User: My target is a HicB-like antitoxin domain-containing protein from Peptostreptococcus russellii, and my binder is an antibody Fv.

Target: MNGASRAYPTILKKTESGYSVFVPDLNIEKEGRDIASALSIVKESIKKMVLKCNKEGIKIPYPHSKKFEHNKDDILTLVEINFKDLMS

Starting Fv: VH: QVQLQQSGAEVKKPGESLKISCEASGYTSTLLLIGWVRQMPGKGLEWMGIILIVYSNRRYSPPFQGQVTITADRSITTAYLEWSSLKASDTAMYYCARAELDGVSWLMGPWGQGTLVTVSS VL: DIQMTQSPDSLAVSLGERATINCESSQTLLEDDDEDNYLAWYQQKPGQPPKLLISWASKRESGVPDRFSGSGSGTSFTLTISSLQAEDVAVYYCQQNLHLPLTFGQGTRLEIK

Computed backbone of the complex, before any changes:
């Protein structure tokens, strides 16, 4: 078990209206007006998914993706979720 | 786009074992959930259970717990439905479907084409 | 577990007329803070797998004709076909998708009168 936190690789792509954000391990794709809003929206989506899976007894995929298809201008980052705080 | 291909129809006798398959293709995520649904002749849809392919983490509807086994082979992204000893009452159409967990809703689709299982003496 | 009950069991409606199918759940399908209803409708034509028509009680899926609409909230839901076409002959199922185990209504057979 990775301590109380997991960090999911996350890819942001610039779009005409802002940024799309994708979390490969969880197949979550969201959009935001800017980088901060896109990351906030996807972080909330991850939290909701974690809570739902826990409630239903479905194991959450661990951060496992190490290689991603990405373009030169894409932003690669990590979105950290504190599972201890979320589950309490 | 995810596509599901099920194994062909089966004609069996009571007491025989059986394993039918549902192979998934056209996806890129480790989060792949496959559900199984039974439809007895002339009857409605019954949700049997679900499996997360990558970990073989499974949940059953209570009537099916202990009556059938849901398994997976992650190397070929295939889910299975298995009986150790078939009964005539197992005669039914069996569908697999992807269970989407976008947001927090368990939507089912796309569906496999179905596998007809006939169990008679 | 959440029980789903549909009414009627079968329905015969003339072409171009309105068809209405009801679905009731034993527990609310409204999530506390989301205002979203975890209810889906499926259409199953003879010899075919089910097809998702409506999600979130009222959201038409891509490619579903405008004549299909879903309504309702909490424990009571309705599928309406505003002007029945011949290709709408099918069995319709509601399904709660809030909690495992997922559960379907018993189905409503829709026929042309």
């Amino acid at each position: 078990m990775n301590g109380a936190s997991r960090a999911y690789p996350t890819i942001l792509k610039k779009t005409e209206s802002g940024y799309s954000v994708f979390v490969p391990d969880l197949n979550i794709e969201k959009e935001g007006r800017d980088i901060a809003s896109a990351l906030s929206i996807v972080k909330e989506s991850i939290k909701k998914m974690v809570l739902k899976c826990n409630k239903e007894g479905i194991k959450i995929p661990y951060p496992h993706s190490k290689k991603f298809e990405h373009n030169k201008d894409d932003i690669l980052t990590l979105v950290e979720i504190n599972f201890k705080d979320l589950m309490s | 786009q995810v596509q599901l291909q099920q194994s062909g129809a089966e004609v069996k006798k009571p007491g025989e074992s059986l394993k039918i398959s549902c192979e998934a293709s056209g996806y890129t995520s480790t989060l792949l959930l496959i559900g199984w649904v039974r439809q007895m002749p002339g009857k409605g849809l019954e949700w049997m259970g679900i499996i997360l392919i990558v970990y073989s983490n499974r949940r059953y509807s209570p009537p099916f717990q202990g009556q059938v086994t849901i398994t997976a082979d992650r190397s070929i992204t295939t889910a299975y439905l298995e009986w150790s000893s078939l009964k005539a009452s197992d005669t039914a159409m069996y569908y697999c479907a992807r269970a989407e967990l976008d947001g927090v809703s368990w939507l089912m689709g796309p569906w496999g084409q179905g596998t007809l299982v006939t169990v008679s003496s | 577990d959440i029980q789903m009950t549909q009414s009627p069991d079968s329905l015969a409606v003339s072409l171009g007329e309105r068809a209405t199918i009801n679905c009731e759940s034993s527990q609310t399908l409204l999530e506390d803070d989301d205002e979203d209803n975890y209810l889906a409708w499926y259409q199953q034509k003879p010899g075919q797998p089910p097809k998702l028509l409506i999600s979130w009680a009222s959201k038409r899926e891509s490619g579903v004709p405008d004549r299909f609409s879903g309504s309702g909230s909490g424990t009571s839901f309705t599928l309406t076909i505003s002007s029945l076409q011949a290709e709408d002959v099918a069995v319709y199922y509601c399904q709660q998708n809030l909690h495992l185990p997922l559960t379907f209504g018993q189905g409503t057979r829709l026929e042309i009168k």

What does the site look like?

Expert: It spans a lysine-rich helix and neighboring loop and strand residues. Target Leu26, Met49, Ile58 and Pro61 offer nonpolar surface, beside charged Lys48, Lys52 and Glu56 and exposed backbone. All structures and binding changes here are computed, not measured in a lab. Numbering is sequential along each chain. Binder residues carry VH or VL, and unlabelled residues are the target's. Each variant is compared with the parent, the best design so far.

User: Quick sanity check on VH Leu33→Val/Arg59→Lys/Leu101→Met: gain, loss, or wash?

Expert: A large predicted loss. In the parent, VH Arg59 hydrogen-bonds to the Glu56 backbone, VH Leu33 grazes Ile58, and VH Leu101 brushes Met49 and Cys53. The substitutions look conservative, yet the variant cannot be placed reliably on the target, and none can be blamed individually.

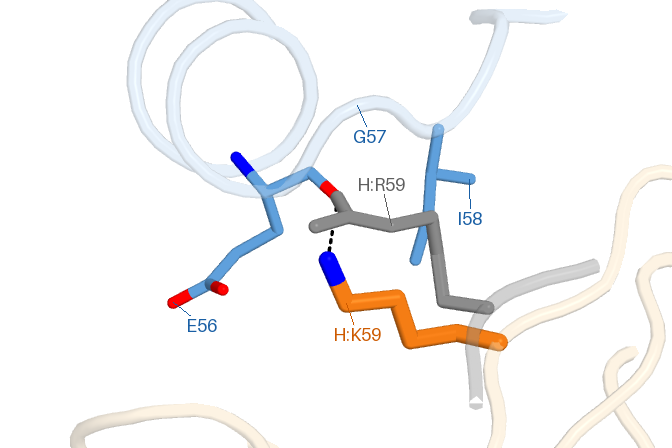
VH Arg59→Lys beside target Glu56, Gly57 and Ile58, with the old side chain gray, the new one orange and target residues blue. Each close-up shows one of several predicted models, with close polar atoms joined by dashes; the discussion ignores those that don't recur across predictions.

User: True or false: VL Leu98→Asp would boost predicted affinity.

Expert: True, predicted affinity goes up, and this becomes the parent. This CDR-L3 position keeps its backbone hydrogen bond to Lys52 and adds a salt bridge to the same lysine. The charge pairing plausibly outweighs a lost hydrogen bond between VL His99 and Glu56.

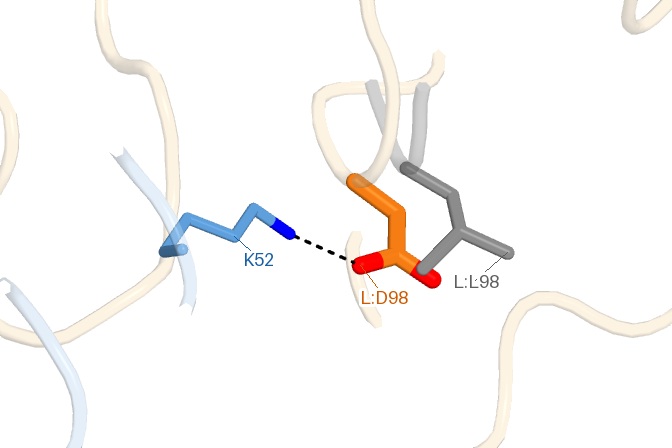
VL Leu98→Asp beside target Lys52.

User: Would one expect VH Leu31→Pro/Ile50→Val/Asp102→Glu/Gly103→Tyr to bind less well than the parent?

Expert: Yes, much weaker binding is predicted, with no dependable pose. VH Leu31 in CDR-H1 normally nestles against Leu26, Met49 and Pro61, while the other three positions make little or no contact. Proline could spoil that packing, though this variant does not isolate it.

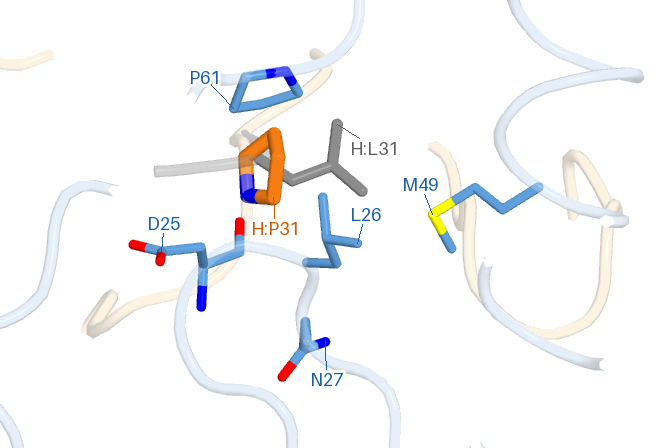
VH Leu31→Pro, overlaid on the parent's pose, near target Leu26, Met49 and Pro61.

User: VH Trp106→His: gain, loss, or wash?

Expert: A large predicted loss. This CDR-H3 tryptophan lies against Lys52 and Glu56, and with histidine no convincing complex emerges. The smaller, more polar ring probably cannot cover the same stretch of helix.

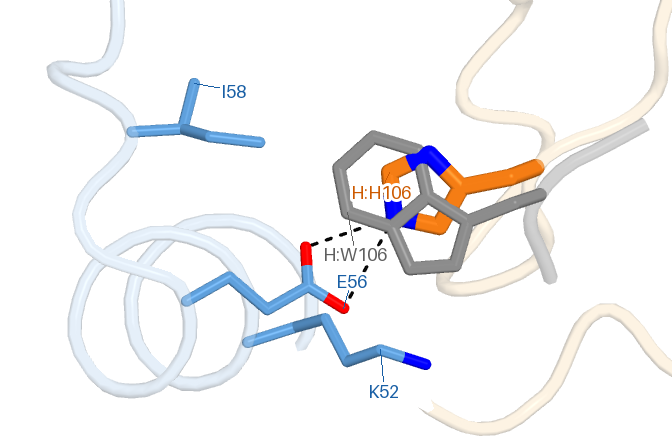
VH Trp106→His near target Lys52, Glu56 and Ile58.

User: True or false: VH Leu101→Asp would strengthen modelled binding.

Expert: False; predicted affinity falls sharply. The parent's leucine rests on Met49, whereas the variant's placement is uncertain. Pressing a carboxylate against nonpolar surface likely strips its water without compensation.

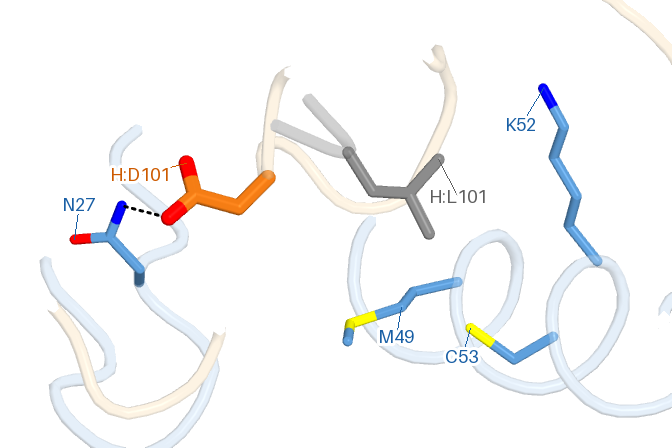
VH Leu101→Asp near target Met49, Lys52 and Cys53.

User: Would one expect VH Val54→Ile to weaken binding?

Expert: No; better binding is expected, and the substitution is carried forward. Neither side chain at this CDR-H2 position consistently touches the target, so the contacts do not explain the gain.

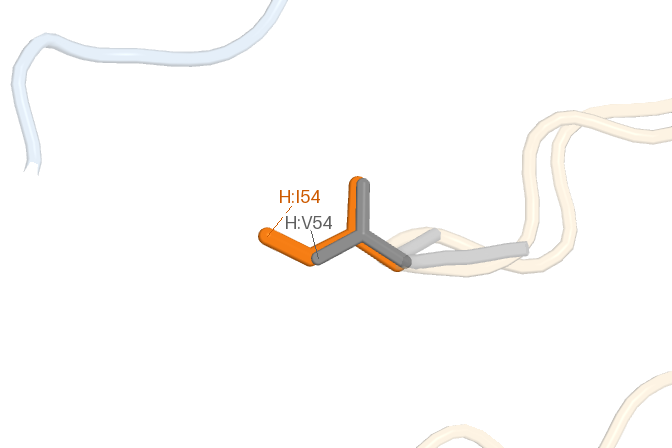
VH Val54→Ile, with no target residue close enough to draw.

User: Quick check on VH Thr30→Pro/VH Gly103→Asp/VL Asp33→Glu: gain, loss, or wash?

Expert: A predicted gain, making a new parent. VH Pro30 gives up threonine's hydrogen bond to the Asp25 backbone but sits against Asp25 and Pro61. VH Asp103 forms a salt bridge with Lys30, where glycine only skimmed Met49. VL position 33 stays out of steady contact. Elsewhere, VL His99 regains its bond to Glu56, and VH Val104 loses a backbone hydrogen bond to Lys52. The salt bridge may help, but the credit belongs to the set.

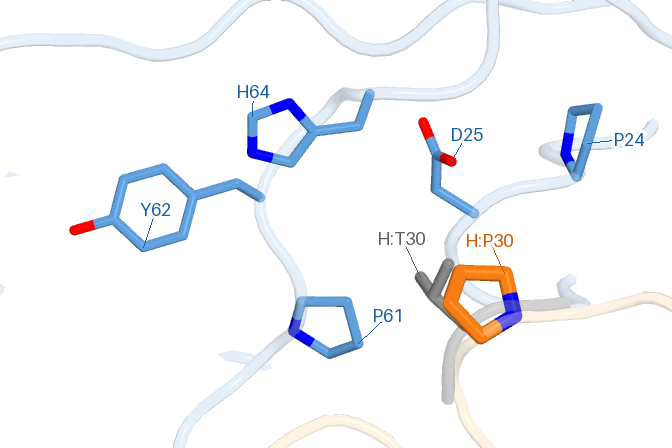
VH Thr30→Pro near target Asp25, Pro61 and His64.

User: True or false: VH Asn57→Tyr would raise predicted affinity.

Expert: False; modelled affinity drops steeply. The CDR-H2 asparagine hydrogen-bonds to the backbone of Gly57 and Lys59 while lying against Ile58 and Lys59. Tyrosine yields no trustworthy pose, probably because its bulky ring cannot reproduce the small amide's bonds.

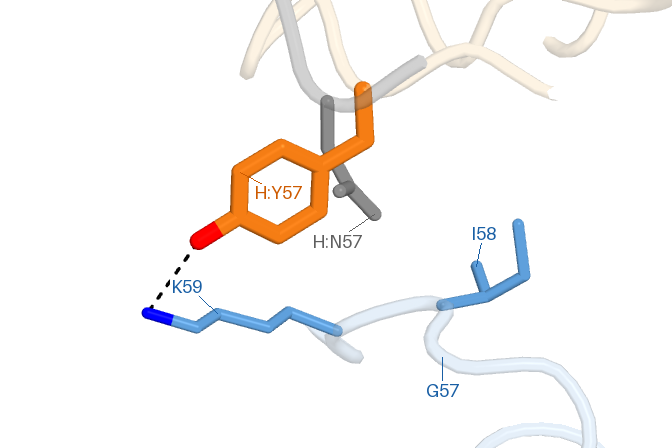
VH Asn57→Tyr beside target Gly57, Ile58 and Lys59.

User: Would weaker binding be expected from VL Asp32→Glu?

Expert: No, comparable binding is predicted, and the parent stays. This CDR-L1 residue keeps its charge and has no lasting target contact at either length.

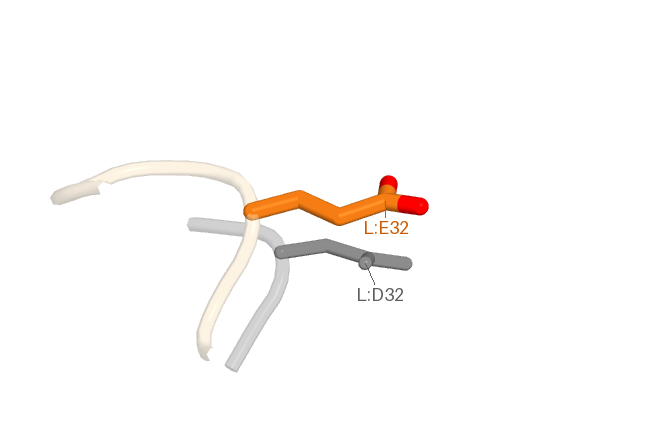
VL Asp32→Glu, with no target residue near enough to show.

User: VL Glu31→Asp/Asn97→Ala/Leu100→Phe: gain, loss, or wash?

Expert: A predicted wash, so none is kept. VL Phe100 does what leucine did, bonding through its backbone to Glu56 and leaning on Glu56 and Ile58. The other two positions make no steady contact before or after. VL His99 picks up packing and a hydrogen bond with Lys55, so added contacts need not mean improvement.

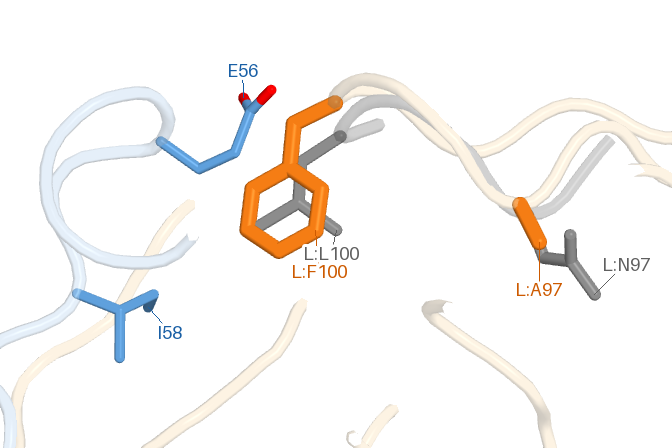
VL Leu100→Phe/Asn97→Ala with target Glu56 and Ile58.

User: True or false: VH Arg59→Leu would boost computed affinity.

Expert: False; predicted affinity goes down. Leucine cannot make arginine's hydrogen bond to the Glu56 backbone and hardly reaches that residue. VH Trp106 also loses its Lys52 contact, and VL His99 its Glu56 bond. New CDR-H3 contacts with Ser45 and Lys52 apparently fail to compensate.

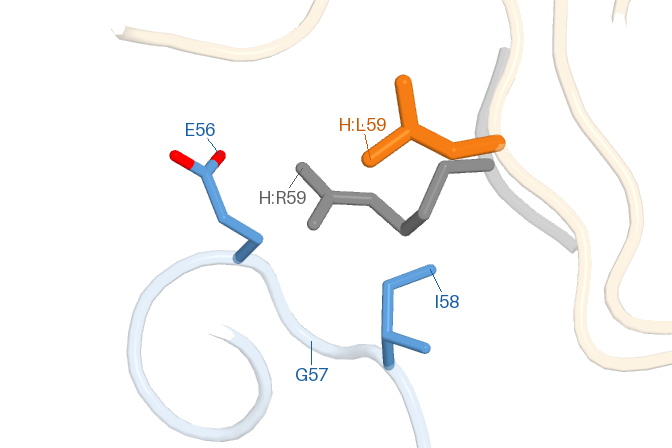
VH Arg59→Leu beside target Glu56, Gly57 and Ile58.

User: Would one expect VH Tyr27→Val/Tyr55→Trp/Asn57→Gln to bind less well?

Expert: Yes, far weaker binding is predicted. VH Gln57 preserves asparagine's contacts, and VH Val27 loses only a glancing touch on Asn27. VH Trp55 rests against Lys59 and Tyr62 but lacks tyrosine's Pro61 packing and hydrogen bond to the Tyr62 backbone. VL Leu100 also slips off Ile58. Together these losses may outweigh new CDR-H3 bonds to Lys30 and Lys52.

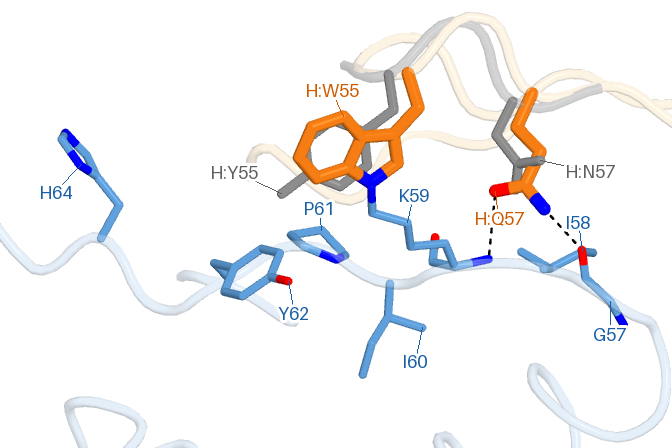
VH Asn57→Gln/Tyr55→Trp along target Gly57 through Tyr62.

User: Sanity check on VH Ser29→Ile/VH Leu31→Phe/VH Leu33→Gln/VL His99→Asp: gain, loss, or wash?

Expert: A large predicted loss, with no reliable placement. In the parent, VH Ser29 hydrogen-bonds to the Pro24 and Asp25 backbone, VH Leu31 fills its nonpolar patch, VH Leu33 meets Ile58, and VL His99 bonds to Glu56. Crowding in CDR-H1 or repulsion from Glu56 could each contribute.

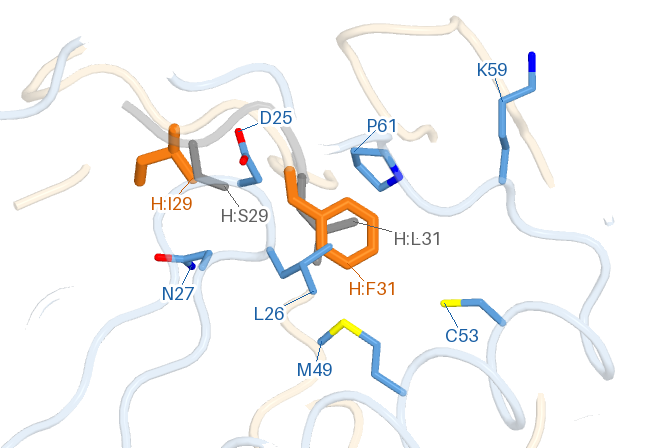
VH Leu31→Phe/Ser29→Ile near target Asp25, Leu26, Met49 and Pro61.

User: True or false: VH Ser29→Phe/VH Pro30→Lys/VH Ile50→Met/VL Leu100→Lys would improve predicted affinity.

Expert: False; computed affinity is much lower, and the pose is unresolved. The variant removes the hydroxyl of VH Ser29 and puts lysines where VH Pro30 meets Pro61 and VL Leu100 meets Ile58, which VH Ile50 only grazes. Charge probably suits those surfaces poorly, but the effects cannot be separated.

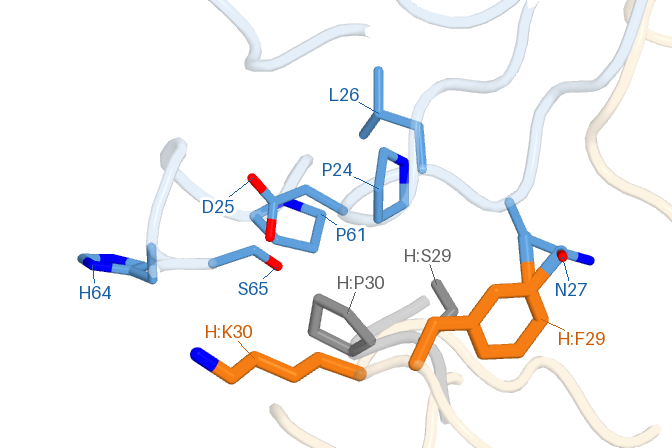
VH Ser29→Phe/Pro30→Lys near target Pro24, Asp25 and Pro61.

User: Would one expect VH Glu100→Ile/VH Leu107→Thr/VL Tyr38→Leu/VL Leu100→Phe to bind less well than the parent?

Expert: No; better binding is predicted, and all four are carried forward. Neither VH position steadily contacts the target before or after, VL Leu38 now just brushes Lys52, and VL Phe100 retains leucine's contacts. Nearby, VH Leu101 gains packing against Lys52 as VH Val104 loses it, VH Asp102 pairs with Lys30, and VH Asp103 hydrogen-bonds to Ser45. This suggests an indirect benefit through resettling of CDR-H3.

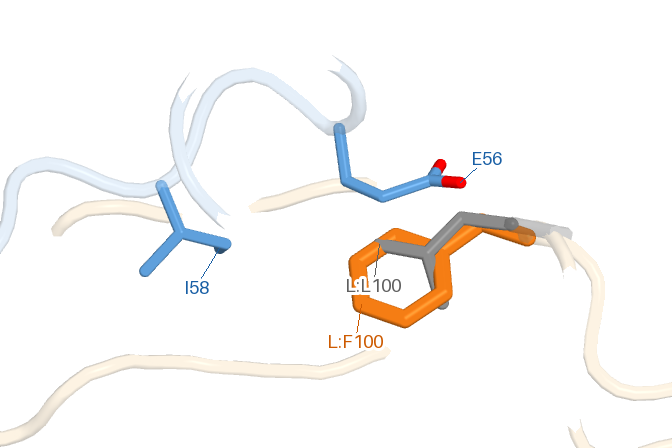
VL Leu100→Phe beside target Glu56 and Ile58.

User: VH Ser29→Glu/VH Leu31→Thr/VH Asp103→Thr/VL Phe100→Tyr: gain, loss, or wash?

Expert: A large predicted loss, without a credible pose. Threonine cannot replace the salt bridge from VH Asp103 to Lys30 and offers less nonpolar surface than VH Leu31. The variant also adds charge where VH Ser29 skims Asp25, and a hydroxyl to the ring beside Ile58. Any of these might matter.

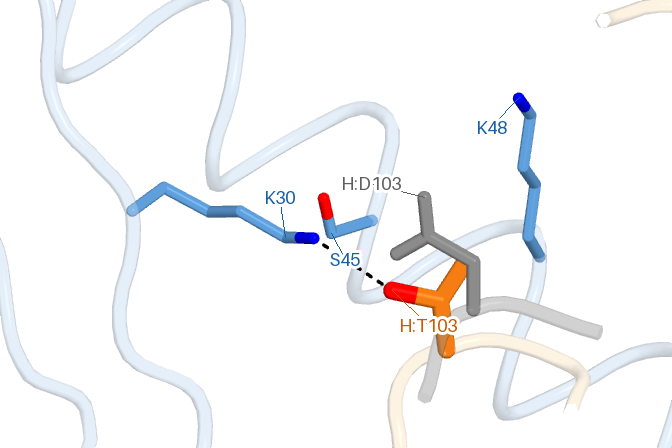
VH Asp103→Thr near target Lys30, Ser45 and Lys48.

User: Which design comes out best overall?

Expert: The one carrying VH Thr30→Pro/Val54→Ile/Glu100→Ile/Gly103→Asp/Leu107→Thr and VL Asp33→Glu/Tyr38→Leu/Leu98→Asp/Leu100→Phe. It is predicted to bind far better than the start, with a confidently modelled interface.

Its sequence: VH: QVQLQQSGAEVKKPGESLKISCEASGYTSPLLLIGWVRQMPGKGLEWMGIILIIYSNRRYSPPFQGQVTITADRSITTAYLEWSSLKASDTAMYYCARAILDDVSWTMGPWGQGTLVTVSS VL: DIQMTQSPDSLAVSLGERATINCESSQTLLEDEDEDNLLAWYQQKPGQPPKLLISWASKRESGVPDRFSGSGSGTSFTLTISSLQAEDVAVYYCQQNDHFPLTFGQGTRLEIK

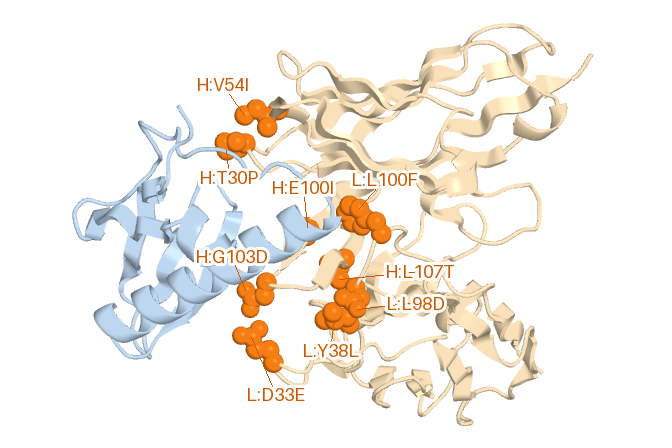
The whole final complex, with the target pale blue, the binder pale orange and side chains that differ from the start as orange spheres.

User: What does this target want from a binder?

Expert: The predictions favor acidic side chains facing its lysines: VL Asp98 at Lys52, VH Asp102 and Asp103 at Lys30, and VL Asp34 at Lys48. Only VL Asp98 has support from a single substitution.

They also favor fitted nonpolar packing: leucines at VH 31 and 101 around Met49, tryptophan at VH 106 across Lys52 and Glu56, and leucine or phenylalanine at VL 100 against Ile58. The backbone from Glu56 to Tyr62 calls for hydrogen-bonding partners, supplied by VH Tyr55, Asn57 and Arg59.

They argue against an acid at VH 101, a smaller ring at VH 106, a bulky aromatic at VH 57 and a nonpolar residue at VH 59. Replacing VH Leu31 also looks risky, though that evidence comes only from combined substitutions.